# Mutating a nanobody against a helix-turn-helix protein

The target, a helix-turn-helix domain-containing protein from Sphingomonadales: MPPRSGHPLHEANLPEPISMRINDACRFTGISRSTLYLLIASGDIEIIKLGASTLVVTESLRRFVNEKRRRAS

The starting binder, a nanobody: QVQLVESGGGLVQAGGSLRLSCAASGSIFGRYTIGWYRQAPGKERELVAAILPDGSTGYADSVKGRFTISRDNAKNTVYLQMNSLKPEDTAVYYCNFRRIPMLEVDSRREQYWGKGTPVTVSS

Predicted structure:
Amino acid sequence: MPPRSGHPLHEANLPEPISMRINDACRFTGISRSTLYLLIASGDIEIIKLGASTLVVTESLRRFVNEKRRRAS
Amino acid sequence: QVQLVESGGGLVQAGGSLRLSCAASGSIFGRYTIGWYRQAPGKERELVAAILPDGSTGYADSVKGRFTISRDNAKNTVYLQMNSLKPEDTAVYYCNFRRIPMLEVDSRREQYWGKGTPVTVSS
Repeated sequence: MPPRSGHPLHEANLPEPISMRINDACRFTGISRSTLYLLIASGDIEIIKLGASTLVVTESLRRFVNEKRRRAS
Repeated sequence: QVQLVESGGGLVQAGGSLRLSCAASGSIFGRYTIGWYRQAPGKERELVAAILPDGSTGYADSVKGRFTISRDNAKNTVYLQMNSLKPEDTAVYYCNFRRIPMLEVDSRREQYWGKGTPVTVSS
């Protein structure tokens, strides 16, 4: 794909990841690993199974946090 | 189709222990998360412990360090070991099997609940 401006994409312009590993989801949200597993079990946070790997859907994390923000406002 | 039967509840003094069992009928594979919920009178049902198909576990802060969830896949049975019980643990305990939500593959909210087993912790 040719560069649009003759300038390589900078790190700030990279698209957000579609999914992330459990440890990264904890870092991304500040939610403890144990609590994240509860939220997955309750269905509040969505995952993808890819072979043996468990990946957390980024959009579900944002949706969960945004709903908590809306309720607090 | 899965049916769930809890057992092991009862009356116990504070500081005591109980072990709850949840036996599942039918075939359950690694597509379900398994959780123990509890509901005290006048309160909403809360998830206190869960185990994922890969064996990862999660606990509510109120029970962490005192409760342990485990499973025996060969027997289709899940356990909740409850130690150092407190009067505030008094509730009806339910086991739940919930299909893992998966992006673009399966978004159904298929889940099964047991009938519940009462636990009373006296002071």

The site includes a target helix carrying S34, Y37, L38, A41 and S42, and a target strand spanning E46 to L50. Initially, the binder's CDR2 loop lies against the helix and CDR3 reaches the strand.

All structures and binding outcomes here are computed, not measured. Numbering is sequential along each chain, not an antibody scheme, and residues are the binder's unless marked as the target's. Each trial mutates the incumbent, the best design so far.

## Trial 1: R98->Q/I100->F

Does R98->Q/I100->F reduce predicted affinity?

Result: Yes, predicted affinity seems to decrease. R98 hydrogen-bonds to the backbone of target A41 and S42, and I100 rests on target I47. The variant cannot be placed reliably, so neither mutation can be singled out.

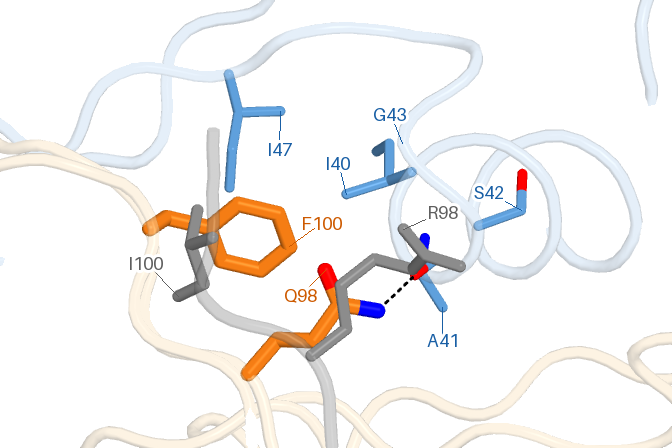
R98->Q/I100->F near target A41, S42 and I47, with old side chains gray, new ones orange and target residues blue. Each close-up shows one of several predicted models, with close polar atoms joined by dashes; the text counts only contacts that most of the models share.

## Trial 2: L52->K/T57->M/M102->Q

Does L52->K/T57->M/M102->Q give the target a stronger predicted partner?

Result: No, a weaker one is predicted. The binder shifts: position 52 leaves target Y37 for A41, Q102 loses target K49, and Y59 loses its backbone hydrogen bond to target S34. Lysine may suit the aromatic ring less than leucine does.

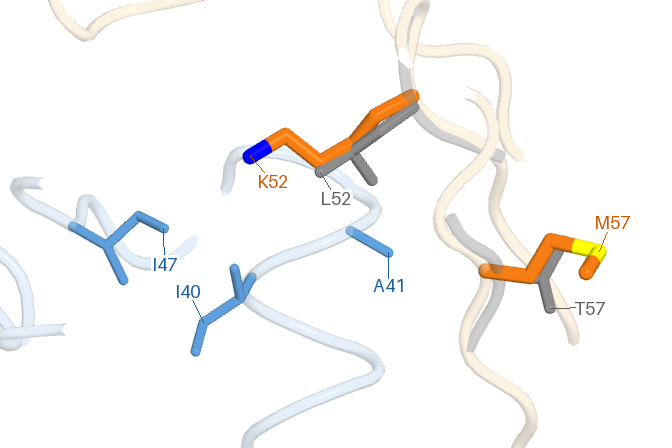
L52->K/T57->M near target I40 and A41, with the old binder laid onto the new pose.

## Trial 3: P53->D/S56->N/D106->E

Does P53->D/S56->N/D106->E weaken or strengthen modelled binding?

Result: It strengthens modelled binding and becomes the incumbent. Where proline made no lasting contact, D53 forms a salt bridge with target K49, plausibly the source of the gain. N56 stays against target Y37, and E106 remains off the interface.

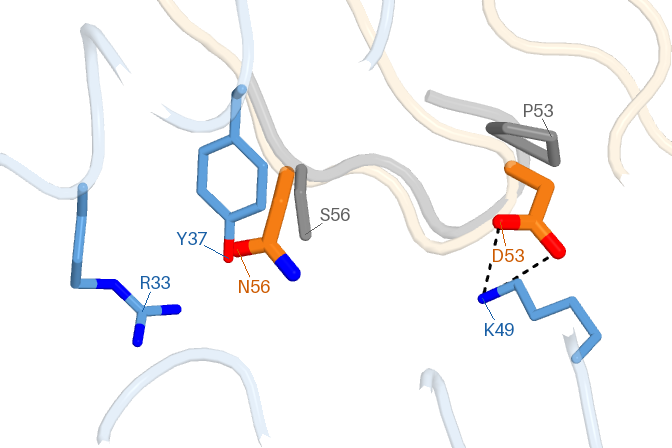
P53->D/S56->N with target R33, Y37 and K49.

## Trial 4: L52->K/D54->R/N56->L

Is predicted binding worse or better with L52->K/D54->R/N56->L?

Result: Worse, by prediction. The binder moves, position 52 again leaves target Y37, and the D53 salt bridge breaks. Added positive charge probably sits poorly near target K49.

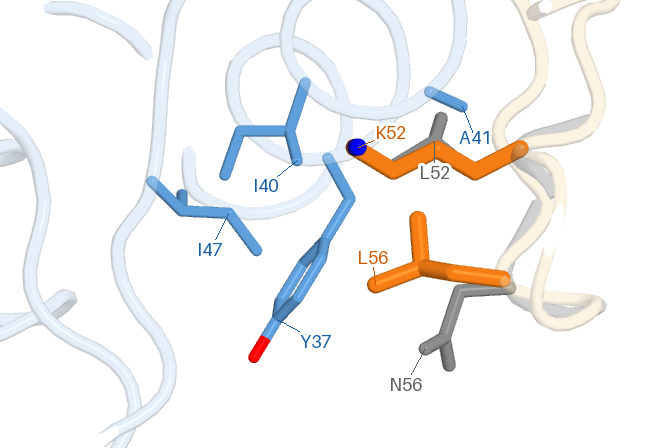
L52->K/N56->L near target Y37, I40 and A41, with the old binder laid onto the new pose.

## Trial 5: D53->P/I100->V

Would the D53->P/I100->V variant be expected to bind more weakly or more strongly?

Result: Weaker binding is the likely prediction. V100 still touches target I47 and K49, but proline gives up the salt bridge to that lysine. This supports a role for D53, though the smaller valine may also cost something.

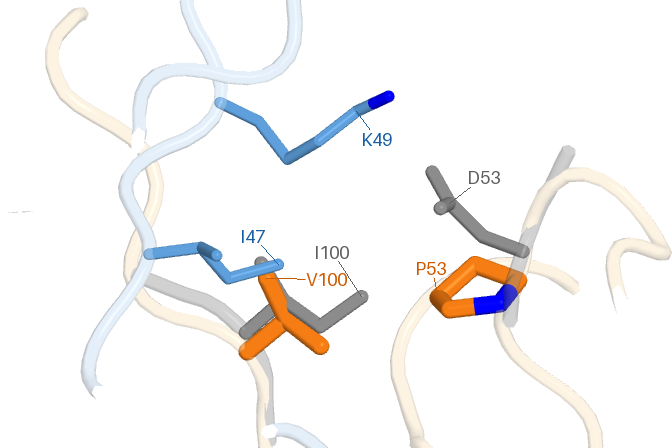
D53->P/I100->V with target I47 and K49.

## Trial 6: M102->E/L103->A

Does M102->E/L103->A reduce computed affinity?

Result: No, computed affinity seems to increase, and both mutations are kept. E102 lies against target K49 as methionine did, and its negative charge may complement the lysine. A103 gives up target I48 but retains contact with target L50 and a backbone hydrogen bond to target K49, which needs no large side chain.

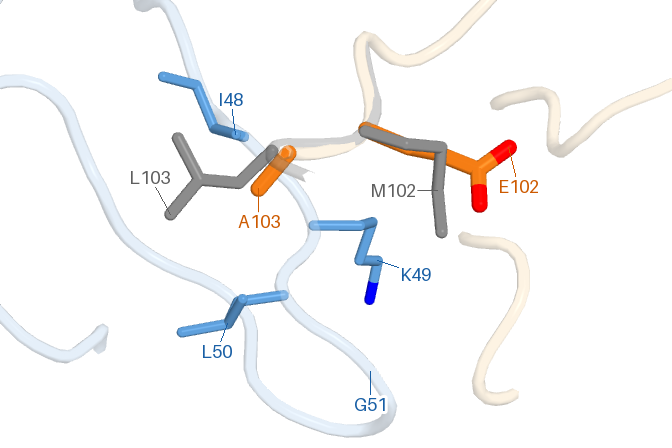
M102->E/L103->A beside target I48, K49 and L50.

## Trial 7: I34->M/T57->S

Does I34->M/T57->S give the target a stronger modelled partner?

Result: Yes, a stronger modelled partner, and the new incumbent. The contacts do not explain why: M34 has no consistent target contact, S57 only grazes target S34 and Y37 as threonine did, and N56 loses a hydrogen bond to that tyrosine.

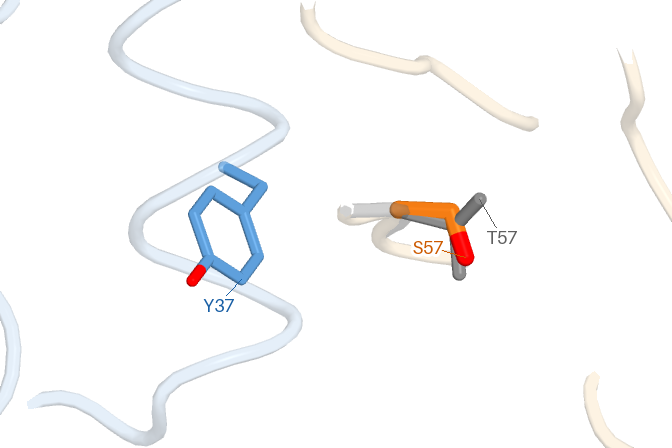
T57->S beside target Y37.

## Trial 8: N56->I/G58->P

Does N56->I/G58->P weaken or strengthen predicted binding?

Result: It weakens predicted binding. I56 keeps target Y37, and P58 presses on target Y37 and L38, which glycine only brushed. However, A50 loses target L38 and Y59 loses its hydrogen bond, suggesting that rigid proline displaces its neighbors.

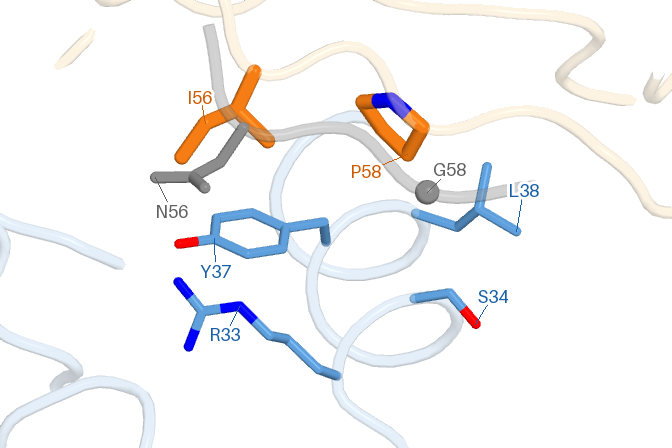
N56->I/G58->P with target S34, Y37 and L38.

## Trial 9: G58->N/R98->H

Is computed binding worse or better with G58->N/R98->H?

Result: Computed binding is far worse, with no dependable pose. Histidine may fall short of the target backbone that R98 reaches, and asparagine may crowd the helix.

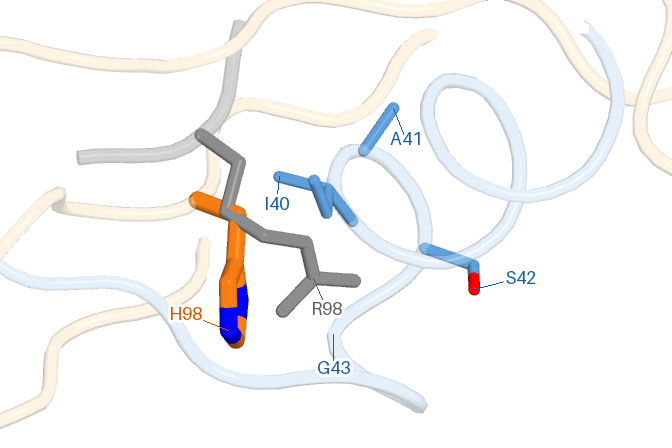
R98->H near target A41, S42 and G43.

## Trial 10: N56->S/E102->K

Would the N56->S/E102->K variant be expected to bind more weakly or more strongly?

Result: Most likely more weakly, by prediction. S56 still meets target Y37, but K102 scarcely reaches target K49, and the incumbent's salt bridge from D54 to that lysine disappears. Repulsion between the lysines is a reasonable explanation.

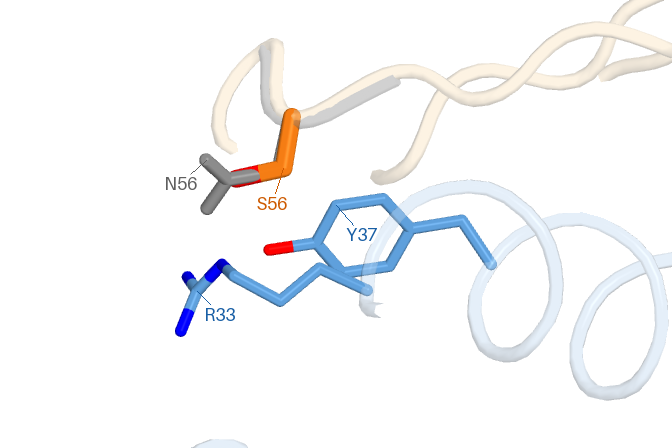
N56->S with target R33 and Y37.

## Trial 11: S57->V/I100->F

Does S57->V/I100->F reduce modelled affinity?

Result: Yes, modelled affinity seems to fall. V57 stays peripheral and F100 still contacts target I47 and K49, but the D53 salt bridge and R31's hydrogen bond to target G51 are lost. The bulkier ring may disturb the arrangement around the lysine.

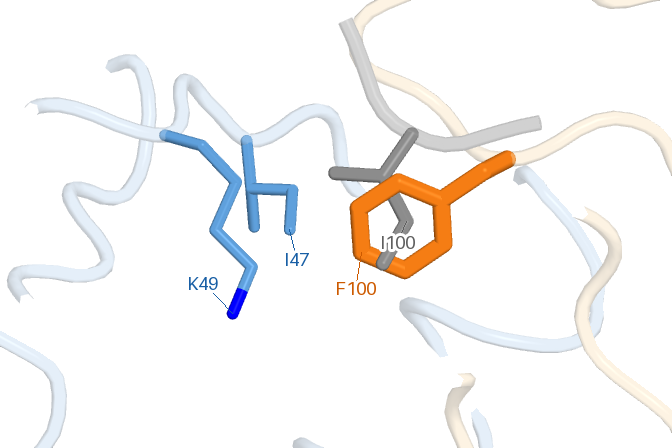
I100->F with target I47 and K49.

## Trial 12: R31->L/A103->L

Does R31->L/A103->L give the target a stronger predicted partner?

Result: No, an equivalent one is predicted, so the incumbent stays. L31 replaces a like charge near target K49 with nonpolar contact, but the hydrogen bond to target G51 and the D54 salt bridge go. These effects may cancel. L103 makes the same contacts as alanine.

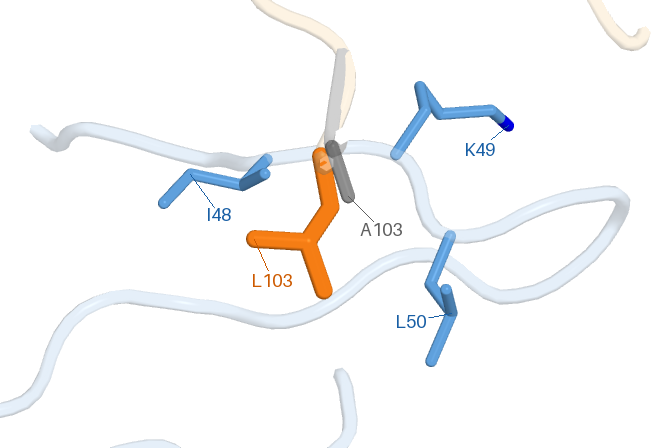
A103->L beside target I48, K49 and L50.

## Trial 13: Y59->V/I100->V

Does Y59->V/I100->V weaken or strengthen computed binding?

Result: It weakens computed binding. V59 preserves the backbone hydrogen bond to target S34, and V100 still meets target I47 and K49, so the contacts leave the loss unexplained.

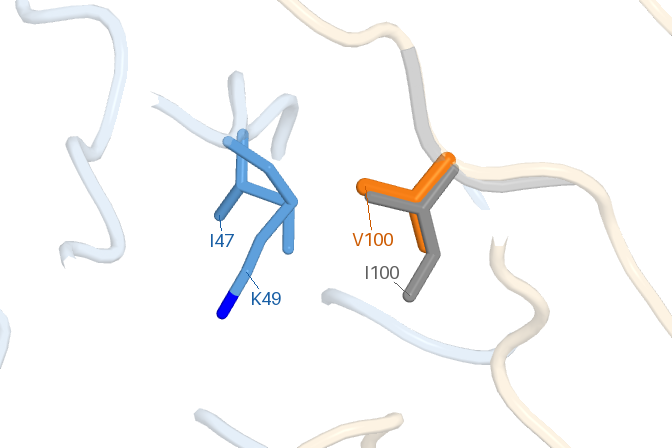
I100->V with target I47 and K49.

## Trial 14: N56->S/E102->M/A103->L

Is modelled binding worse or better with N56->S/E102->M/A103->L?

Result: Modelled binding is worse. These reversions keep their contacts, and L103 regains target I48, but D54 loses its salt bridge. With E102 also gone, target K49 has less negative charge around it, which may outweigh the added packing.

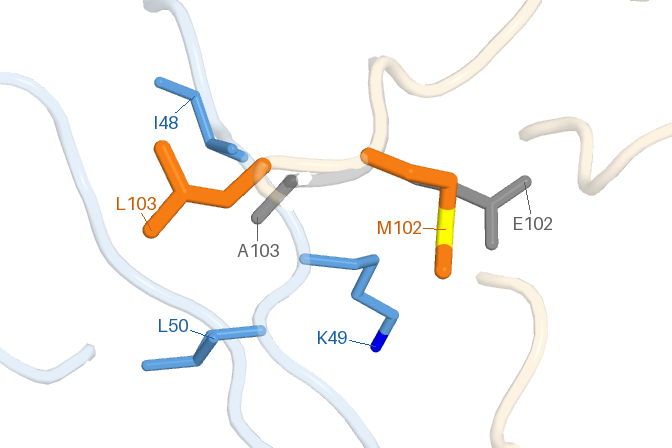
E102->M/A103->L beside target I48, K49 and L50.

## Trial 15: D54->Y/R98->M

Would the D54->Y/R98->M variant be expected to bind more weakly or more strongly?

Result: Weaker binding is expected. Y54 cannot form a salt bridge with target K49. M98 still touches target G43 but lacks arginine's hydrogen-bond donors for the backbone of target A41 and S42. Either loss could matter.

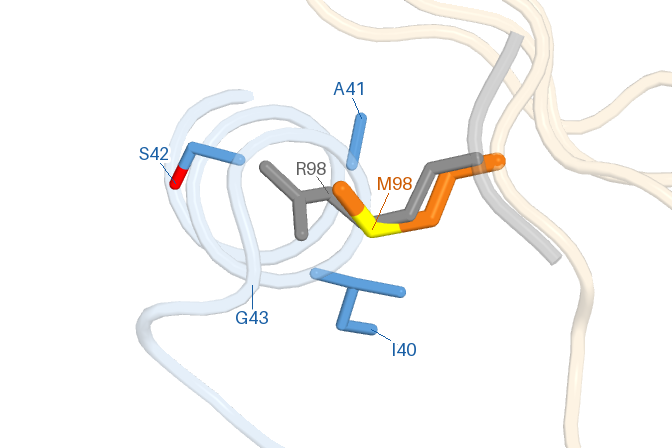
R98->M near target A41, S42 and G43.

## Trial 16: A50->M/D54->Y/G58->Y

Does A50->M/D54->Y/G58->Y reduce predicted affinity?

Result: Yes, predicted affinity seems to drop sharply, and no trustworthy pose emerges. Small A50 and G58 both face target L38, so enlarging them may obstruct the helix, while Y54 removes a charged partner of target K49.

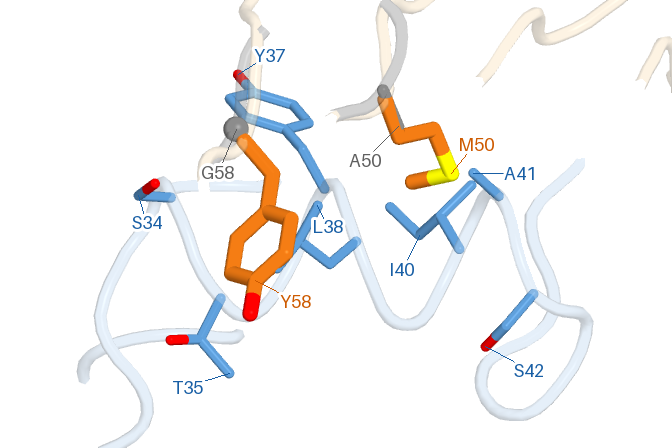
A50->M/G58->Y near target Y37 and L38, with the variant laid onto the incumbent's pose.

## Trial 17: L52->M/S57->L/G58->M

Does L52->M/S57->L/G58->M give the target a stronger computed partner?

Result: No, a far weaker one is computed. M52 keeps target Y37, while L57 loses touch with the target. Like proline earlier, M58 contacts target Y37 and L38 as A50's packing and Y59's hydrogen bond vanish. A side chain here may act as a wedge.

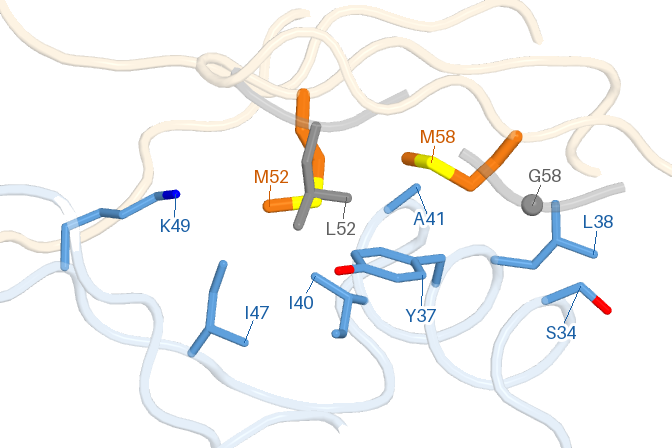
L52->M/G58->M with target S34, Y37 and L38.

## Trial 18: G58->M/E102->D/R109->K

Does G58->M/E102->D/R109->K weaken or strengthen predicted binding?

Result: It greatly weakens predicted binding. M58 again accompanies the losses at A50 and Y59. The shorter D102 only skims target K49, and D54's salt bridge breaks, although K109 preserves arginine's bridge to target E46.

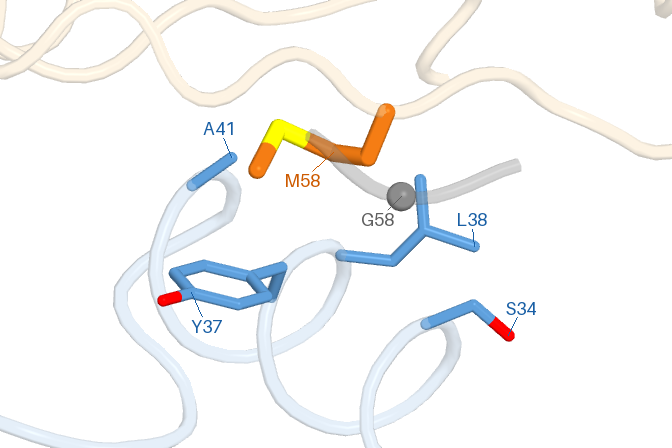
G58->M with target S34, Y37 and L38.

## The final design

The best design comes from trial 7, carries I34->M/P53->D/S56->N/T57->S/M102->E/L103->A/D106->E, and is predicted to bind far better than the start.

Its sequence: QVQLVESGGGLVQAGGSLRLSCAASGSIFGRYTMGWYRQAPGKERELVAAILDDGNSGYADSVKGRFTISRDNAKNTVYLQMNSLKPEDTAVYYCNFRRIPEAEVESRREQYWGKGTPVTVSS

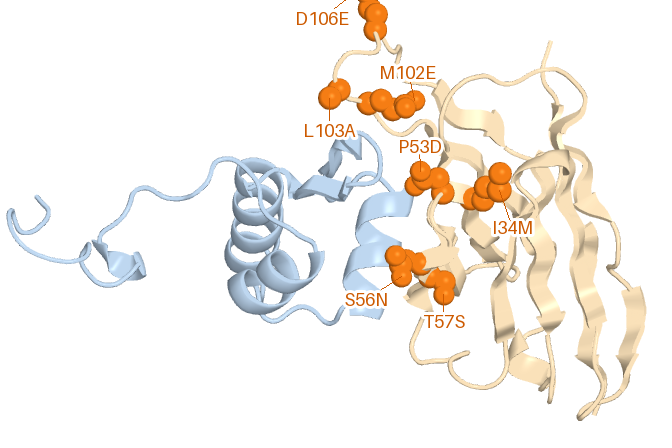
The final complex, target pale blue and binder pale orange, with side chains that differ from the start as orange spheres.

## What this target wants

Because mutations came in groups, preferences at single positions are inferences. Along the strand, the predictions favor acidic side chains around target K49: D53 and D54 for salt bridges, and E102 alongside. They favor isoleucine at 100 against target I47, over valine or phenylalanine. P101 and A103 hydrogen-bond through the backbone, so 103 can be small, and R109 pairs with target E46.

Along the helix, they favor arginine at 98 for the backbone of target A41 and S42, L52 and N56 against target Y37, and L47 and a small A50 against target L38. Glycine at 58 appears to let Y59's backbone reach target S34.

The predictions disfavor replacing R98, putting positive charge at 52, 54 or 102, and especially adding a side chain at 58.